# Mutating a minibinder against a TonB C-terminal domain-containing protein

The target is a TonB C-terminal domain-containing protein from *Hymenobacter*.

Target sequence: MPRTRTLLALTILSVQRLLAQSLSAPLDAPAGEHVTALPSTQPATGDPLVYYTAEEMPTFPGGDQAFLQFIKAKVHYPDEALQRNLSGKVYIGFVVDEEGRILDPKVVRGLGAGLDQEALRLVRIMPWWRPGRVNGRPVRVAYTLPVVFRCQ

Starting binder: RGYVYIPKYHFPFDAIEALYRLAEETNDPELYRLAERLFDEADREFDREMEENPDDFDYFEVER

Structure prediction before any mutation:
């Protein structure tokens, strides 16, 4: 158990270090606003700041158990994917805004055979989440959700 | 029969997504290739976690 978390943490740290090197930007952000997080990639067009990690990450309303019940109640396995015995992971990225709304859902990595559309549908019908927070203030946070489909 | 698995804790793919977005904004193909490599690595680690630590995942059968 701890070994996998350690490997994932090293992956994140490696990304953070490489991003800092590529940007040549000093790490002078206030400590409480960007603790061990990547520099925010603010769009040039005046869009709100989006965090990729936060002191409090956004969560599904009602917590992990409510999230599981939502997925269980709503998810479908597309017939094409079942007929092909297609298993795998679909990664859906979206932004949880300051009010908890889900913005800009998209497939980061997909499988096809209707699975991508199903994962997008699930995210689009979700209730508003509890927003993420930095220094006690709600912020926009990017979130990547893996949905694992298995045929047996 | 189809099943869906949900990890019990957050996996940190969001940092890699940030790298993709930075690559897009800067038109930097080296950053894009780095993001691709790191995502592939994290994806393999996710698969390993499912195989080695199934108790870290919830799963359920999907109704037809």
């Amino acid at each position: 158990m701890p070994r996998t978390r350690t490997l994932l943490a090293l992956t994140i740290l490696s990304v953070q270090r490489l991003l800092a090197q590529s940007l040549s930007a000093p790490l002078d952000a206030p400590a409480g606003e960007h603790v061990t997080a990547l520099p925010s990639t603010q769009p040039a067009t005046g869009d709100p700041l989006v965090y990729y990690t936060a002191e409090e990450m956004p969560t599904f309303p009602g917590g992990d158990q409510a999230f599981l019940q939502f997925i269980k109640a709503k998810v479908h396995y597309p017939d094409e994917a079942l007929q092909r015995n297609l298993s795998g992971k679909v990664y859906i990225g979206f932004v949880v805004d300051e009010e908890g709304r889900i913005l800009d859902p998209k497939v980061v990595r997909g499988l096809g055979a209707g699975l991508d559309q199903e994962a997008l549908r699930l995210v689009r019908i979700m209730p508003w989440w509890r927003p993420g927070r930095v220094n006690g203030r709600p912020v926009r946070v990017a979130y990547t959700l893996p949905v694992v489909f298995r045929c047996q | 029969r189809g099943y869906v698995y949900i990890p019990k804790y957050h996996f940190p793919f969001d940092a890699i997504e940030a790298l993709y977005r930075l690559a897009e904004e800067t038109n930097d193909p080296e950053l894009y290739r780095l993001a691709e490599r790191l995502f592939d690595e994290a994806d393999r680690e996710f698969d390993r976690e499912m195989e080695e630590n199934p108790d870290d995942f919830d799963y359920f059968e999907v109704e037809r």

All structures and binding changes described here are computational predictions, not experimental observations.

## 1. E36K/D40S/D43S

With E36K/D40S/D43S, the binder likely ranks below the starting design, which remains the incumbent, or best design so far. These second-helix acids form salt bridges, E36 and D40 with target R109 and D43 with target K89. The bridges vanish, although S43 hydrogen-bonds to target K89 and Y91. This basic patch seems to favor negative charge.

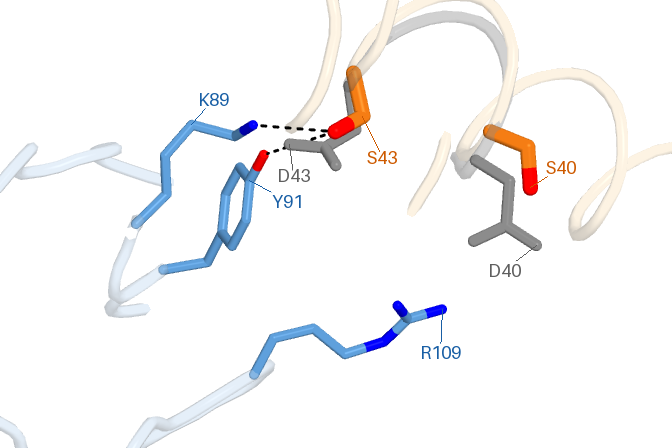
D43S and D40S near target K89, Y91 and R109, with old side chains gray, new ones orange and target residues blue. These views use one predicted model apiece and draw its polar contacts as dashes; the text counts only contacts that most of the models share.

## 2. E36K/E49R

After E36K/E49R, the binder is predicted to match the incumbent in affinity, and neither mutation is kept. The binder shifts, K36 only grazes target R109, and R49 loses a marginal contact with target T4. The salt bridge from E36 therefore looks dispensable.

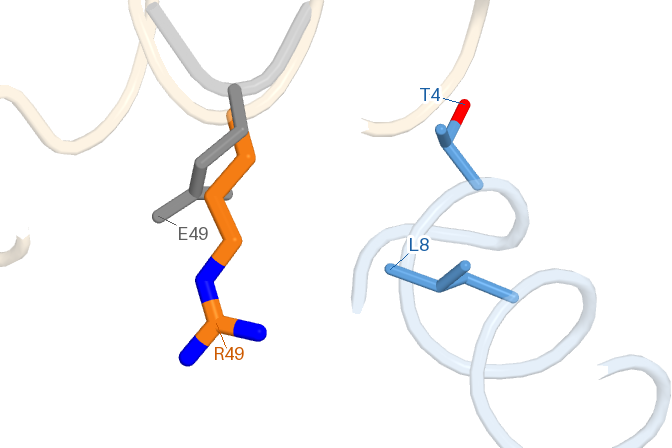
E49R near target T4 and L8.

## 3. R21W/N53V

All told, the R21W/N53V mutant is expected to bind far more weakly than the incumbent. R21, in the first helix, originally rests against target Y52, while loop residue N53 skims target M1. The mutant cannot be placed reliably on the target, so its contacts offer no explanation.

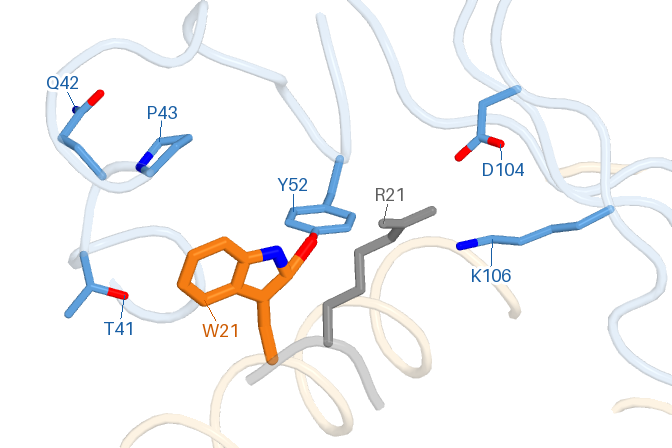
R21W near target Y52, D104 and K106.

## 4. G2P/A15Q/M50L

With G2P/A15Q/M50L, the design likely outranks the incumbent as a binder. In the first strand, P2 settles against target Y77 and L82, which glycine hardly reaches. The helical residues Q15 and L50 make only glancing contacts. Proline's nonpolar ring plausibly helps, though its effect is not isolated. All three mutations carry forward.

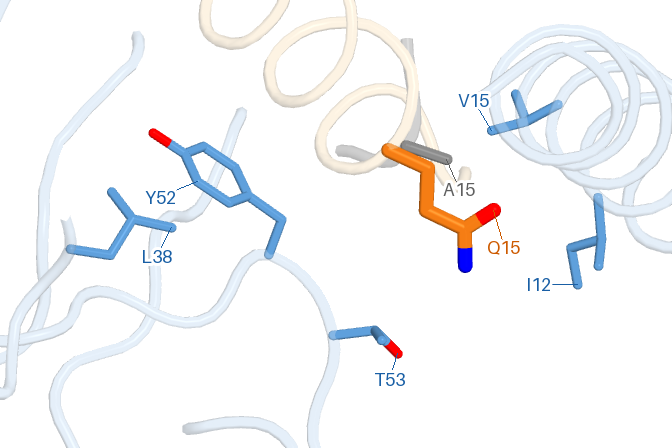
A15Q near target I12, V15, Y52 and T53.

## 5. E17V/F39D/N53D

After E17V/F39D/N53D, the binder shows a large predicted loss of affinity. In the incumbent, E17 pairs with target K106, N53 hydrogen-bonds to target R3, and F39 lies against target Y91, V108 and R109. No dependable complex emerges for the mutant, so the cost of replacing that aromatic ring with a small acid is conjecture.

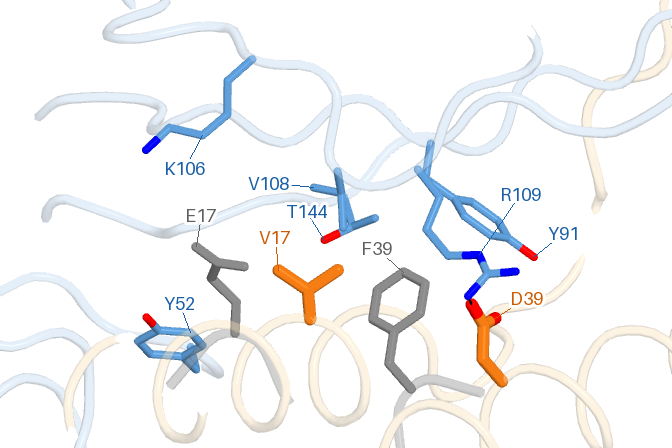
F39D and E17V near target Y52, Y91, K106, V108 and R109.

## 6. V4I/A18G

Overall, the V4I/A18G mutant is computed to bind more strongly and becomes the incumbent. Strand residue I4 meets target V75 and F149 just as valine does, perhaps filling the space better with its extra carbon. G18 gives up most of alanine's contact with target Y52, while nearby binder residues D14 and Q15 gain packing. Either mutation could be responsible.

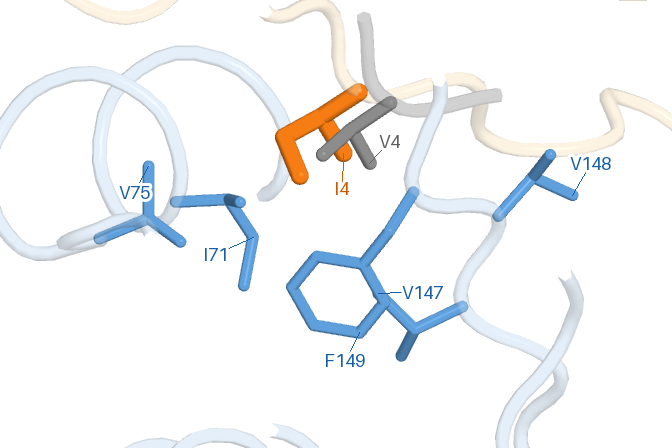
V4I near target I71, V75 and F149.

## 7. D14E/L50D

With D14E/L50D, the binder likely falls far below the incumbent. The longer E14 retains a hydrogen bond to the backbone of target T144 and reaches target M57, but loses the bond to the threonine side chain. D50 gains a salt bridge with target R150. The binder also shifts, suggesting that the added contacts come at the expense of overall fit.

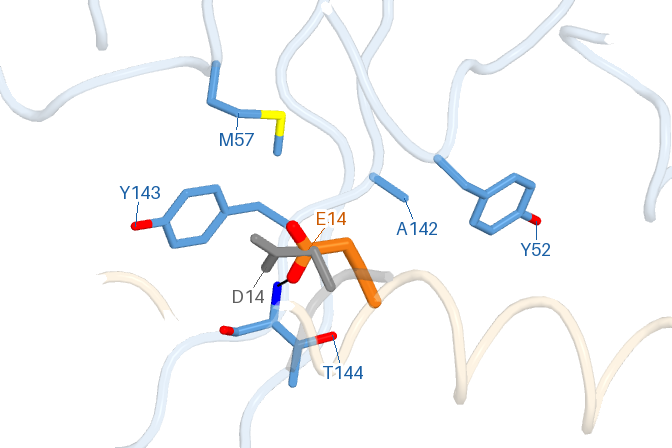
D14E near target M57, A142, Y143 and T144.

## 8. I16M/F39R

After I16M/F39R, the binder is expected to lose affinity relative to the incumbent. Position 16 gives up only a faint contact with target T11. R39 abandons phenylalanine's packing against target Y91, V108 and R109 and sets a positive charge beside that arginine. Lost packing and repulsion are the likelier causes.

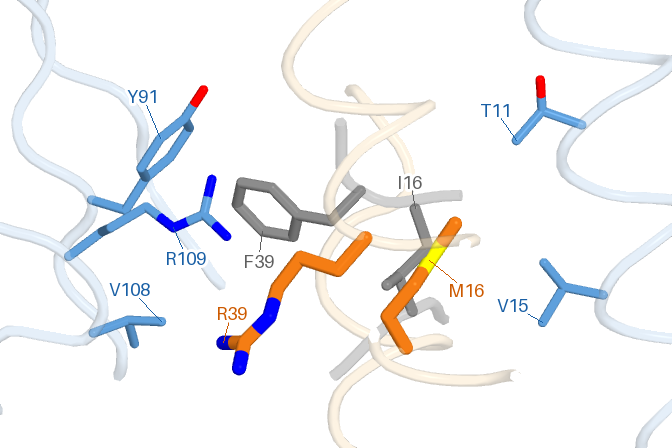
F39R and I16M near target T11, Y91, V108 and R109.

## 9. H10L/D43Y

Taken together, H10L/D43Y gives much weaker predicted binding. In the incumbent, loop residue H10 touches target M57 and Y143, and D43 bonds with target K89 and Y91. Tyrosine cannot supply aspartate's salt bridge, but the mutant's placement is too uncertain to show what happens.

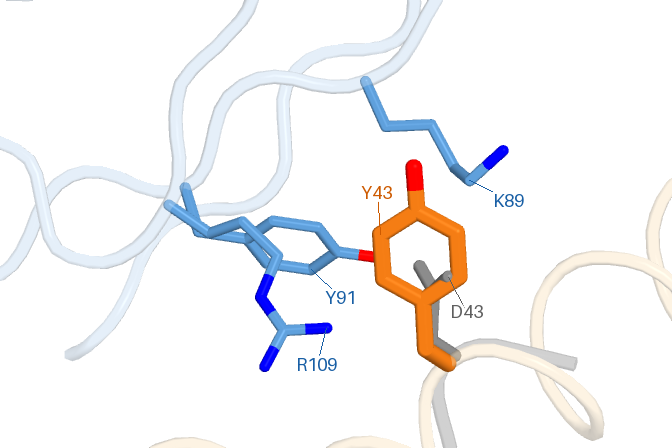
D43Y near target K89, Y91 and R109.

## 10. T26L/D43S/F60V

With T26L/D43S/F60V, the binder likely ranks beneath the incumbent. S43 again offers hydrogen bonds without the salt bridge to target K89. In the second strand, V60 keeps target L68, I71 and K72 but no longer reaches V75. Both losses may matter, and L26 adds only a brush with target S22.

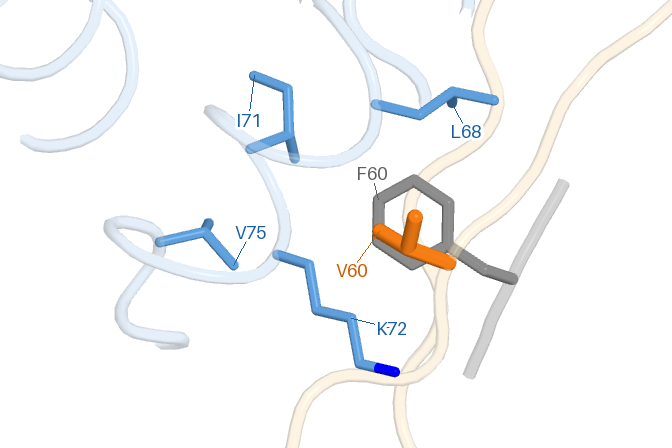
F60V near target L68, I71, K72 and V75.

## 11. I6L/F46M

After I6L/F46M, the binder shows a predicted gain in affinity, and both mutations are kept. Where I6 contacts target F67, L6 also reaches target I71 and V147, suggesting that leucine's branching better suits this hydrophobic surface. In the second helix, M46 holds target K89 and P146 but releases V148, which binder L50 now covers. The two effects cannot be separated.

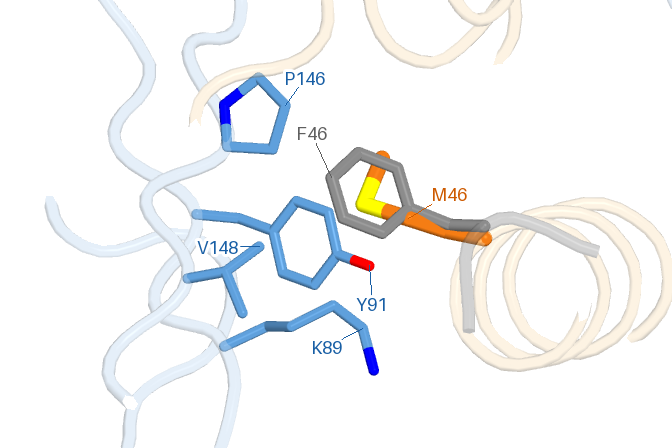
F46M near target K89, P146 and V148.

## 12. Y9V/D14S/I16W

On balance, the Y9V/D14S/I16W mutant is modelled as binding more weakly than the new incumbent. Loop position 9 has no lasting contact before or after. W16 gains packing against target I12 and V15, while S14, in this combination, lacks the hydrogen bond to the backbone of target T144. The contacts do not single out a cause.

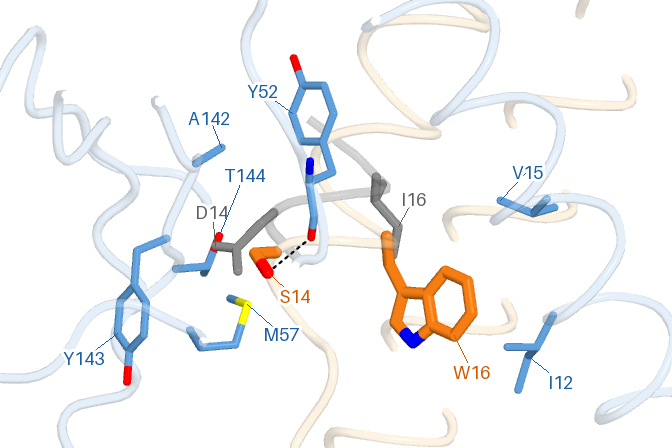
D14S and I16W near target I12, V15, Y143 and T144.

## 13. Y5N/G18W

With Y5N/G18W, the binder likely ranks far behind the incumbent. Y5 pairs backbone to backbone with target V148 and lies against it and target R150; N5 does neither. W18 reaches target L38 and Y52, and the binder moves. Lost tyrosine packing or tryptophan's bulk could each disturb the strand pairing.

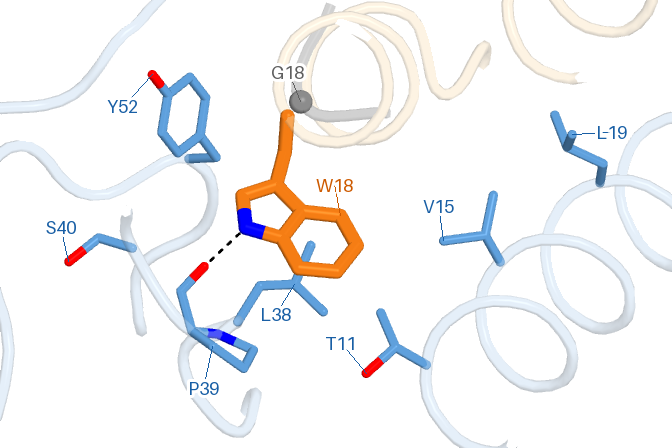
G18W near target L19, L38 and Y52.

## 14. I16W/D43V

After I16W/D43V, predicted affinity drops sharply. V43 still touches target Y91 but loses the hydrogen bond to it and the salt bridge to target K89. The binder repositions, with W16 against target V108 whereas I16 grazes target V15. The result fits a need for D43, although tryptophan may share the blame.

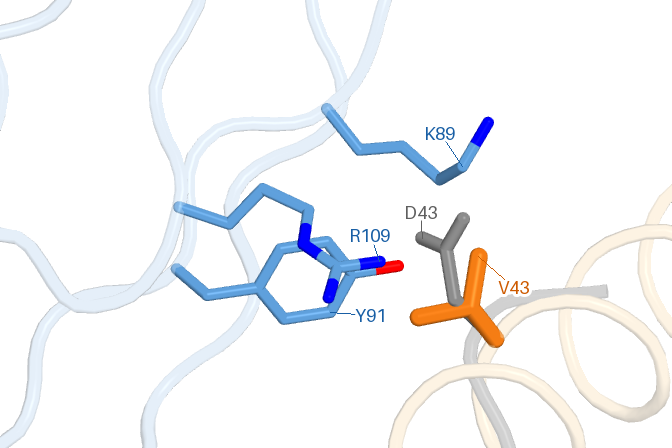
D43V near target K89, Y91 and R109, with the old binder superimposed on the new pose.

## 15. Y5M/P12M/E45W

All told, the Y5M/P12M/E45W mutant is predicted to bind much more weakly. M5 preserves the strand contacts with target V148 and R150, loop residue M12 loses target I12, and W45 gains packing against target T4, L7 and L8. These contacts do not explain so large a drop; losing proline's rigidity is one possibility.

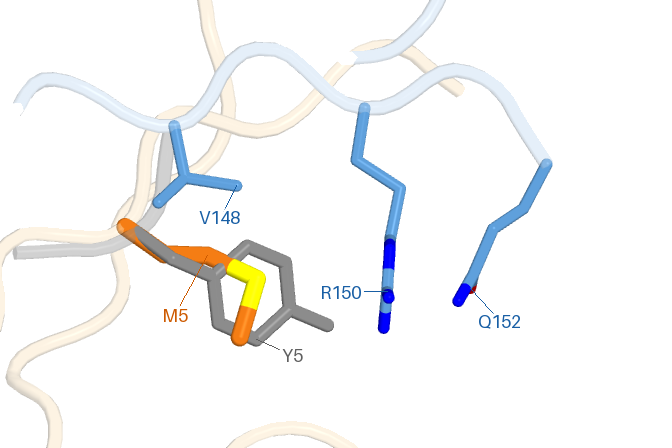
Y5M near target V148, R150 and Q152.

## 16. D14S/E17M/L19V

With D14S/E17M/L19V, the binder likely ranks above the incumbent, and all three first-helix mutations are kept. M17 nestles against target Y52 and V108, which E17 only skims, so nonpolar packing may contribute. S14 loses contact with target Y143 but this time preserves the bond to the target T144 backbone. V19 keeps target L18 and exchanges target L19 for V15.

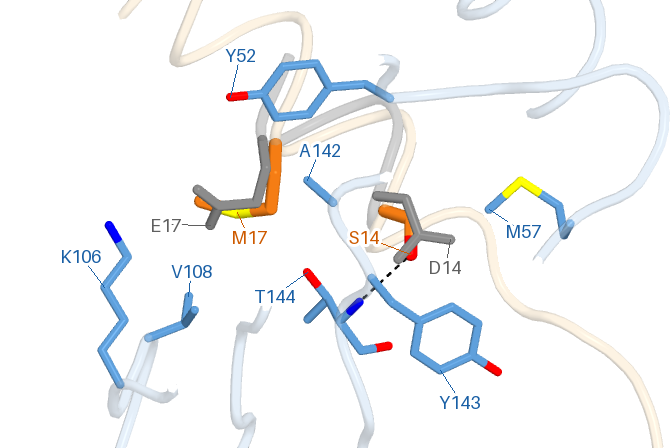
D14S and E17M near target Y52, V108, Y143 and T144.

## The final design

The best design carries G2P/V4I/I6L/D14S/A15Q/E17M/A18G/L19V/F46M/M50L. It is predicted to bind far better than the start, with a confidently modelled interface.

Final binder: RPYIYLPKYHFPFSQIMGVYRLAEETNDPELYRLAERLFDEADREMDRELEENPDDFDYFEVER

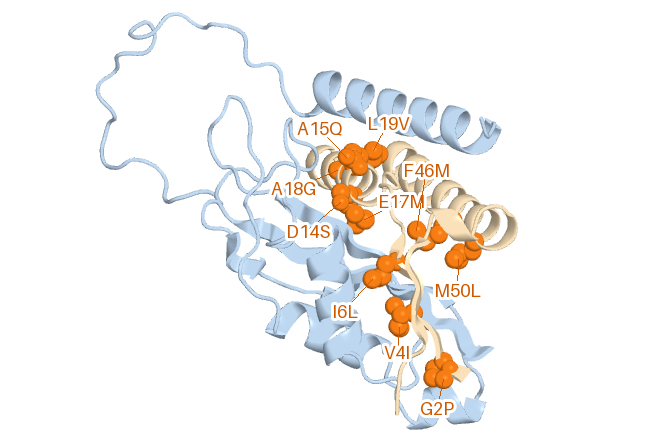
The final complex, with the target pale blue, the binder pale orange and side chains that differ from the start as orange spheres.

## What the target wants

The predictions favor a first strand whose residues 1, 3 and 5 pair with the backbone of target Q152, R150 and V148. Nonpolar P2, I4 and L6, together with binder F60, cover the neighboring hydrophobic surface.

In the second helix, they favor aromatic F39 against target Y91, V108 and R109, with acidic D40, D43 and D47 facing target R109 and K89. In the first, they favor a short polar residue at 14 that bonds to the target T144 backbone, and methionine at 17 against target Y52 and V108.

Changes to avoid appear to include a charge at 39, removal of the acid at 43, and tryptophan at 16, 18 or 21. Each accompanies weaker predicted binding, though always alongside other mutations, so these preferences remain inferences.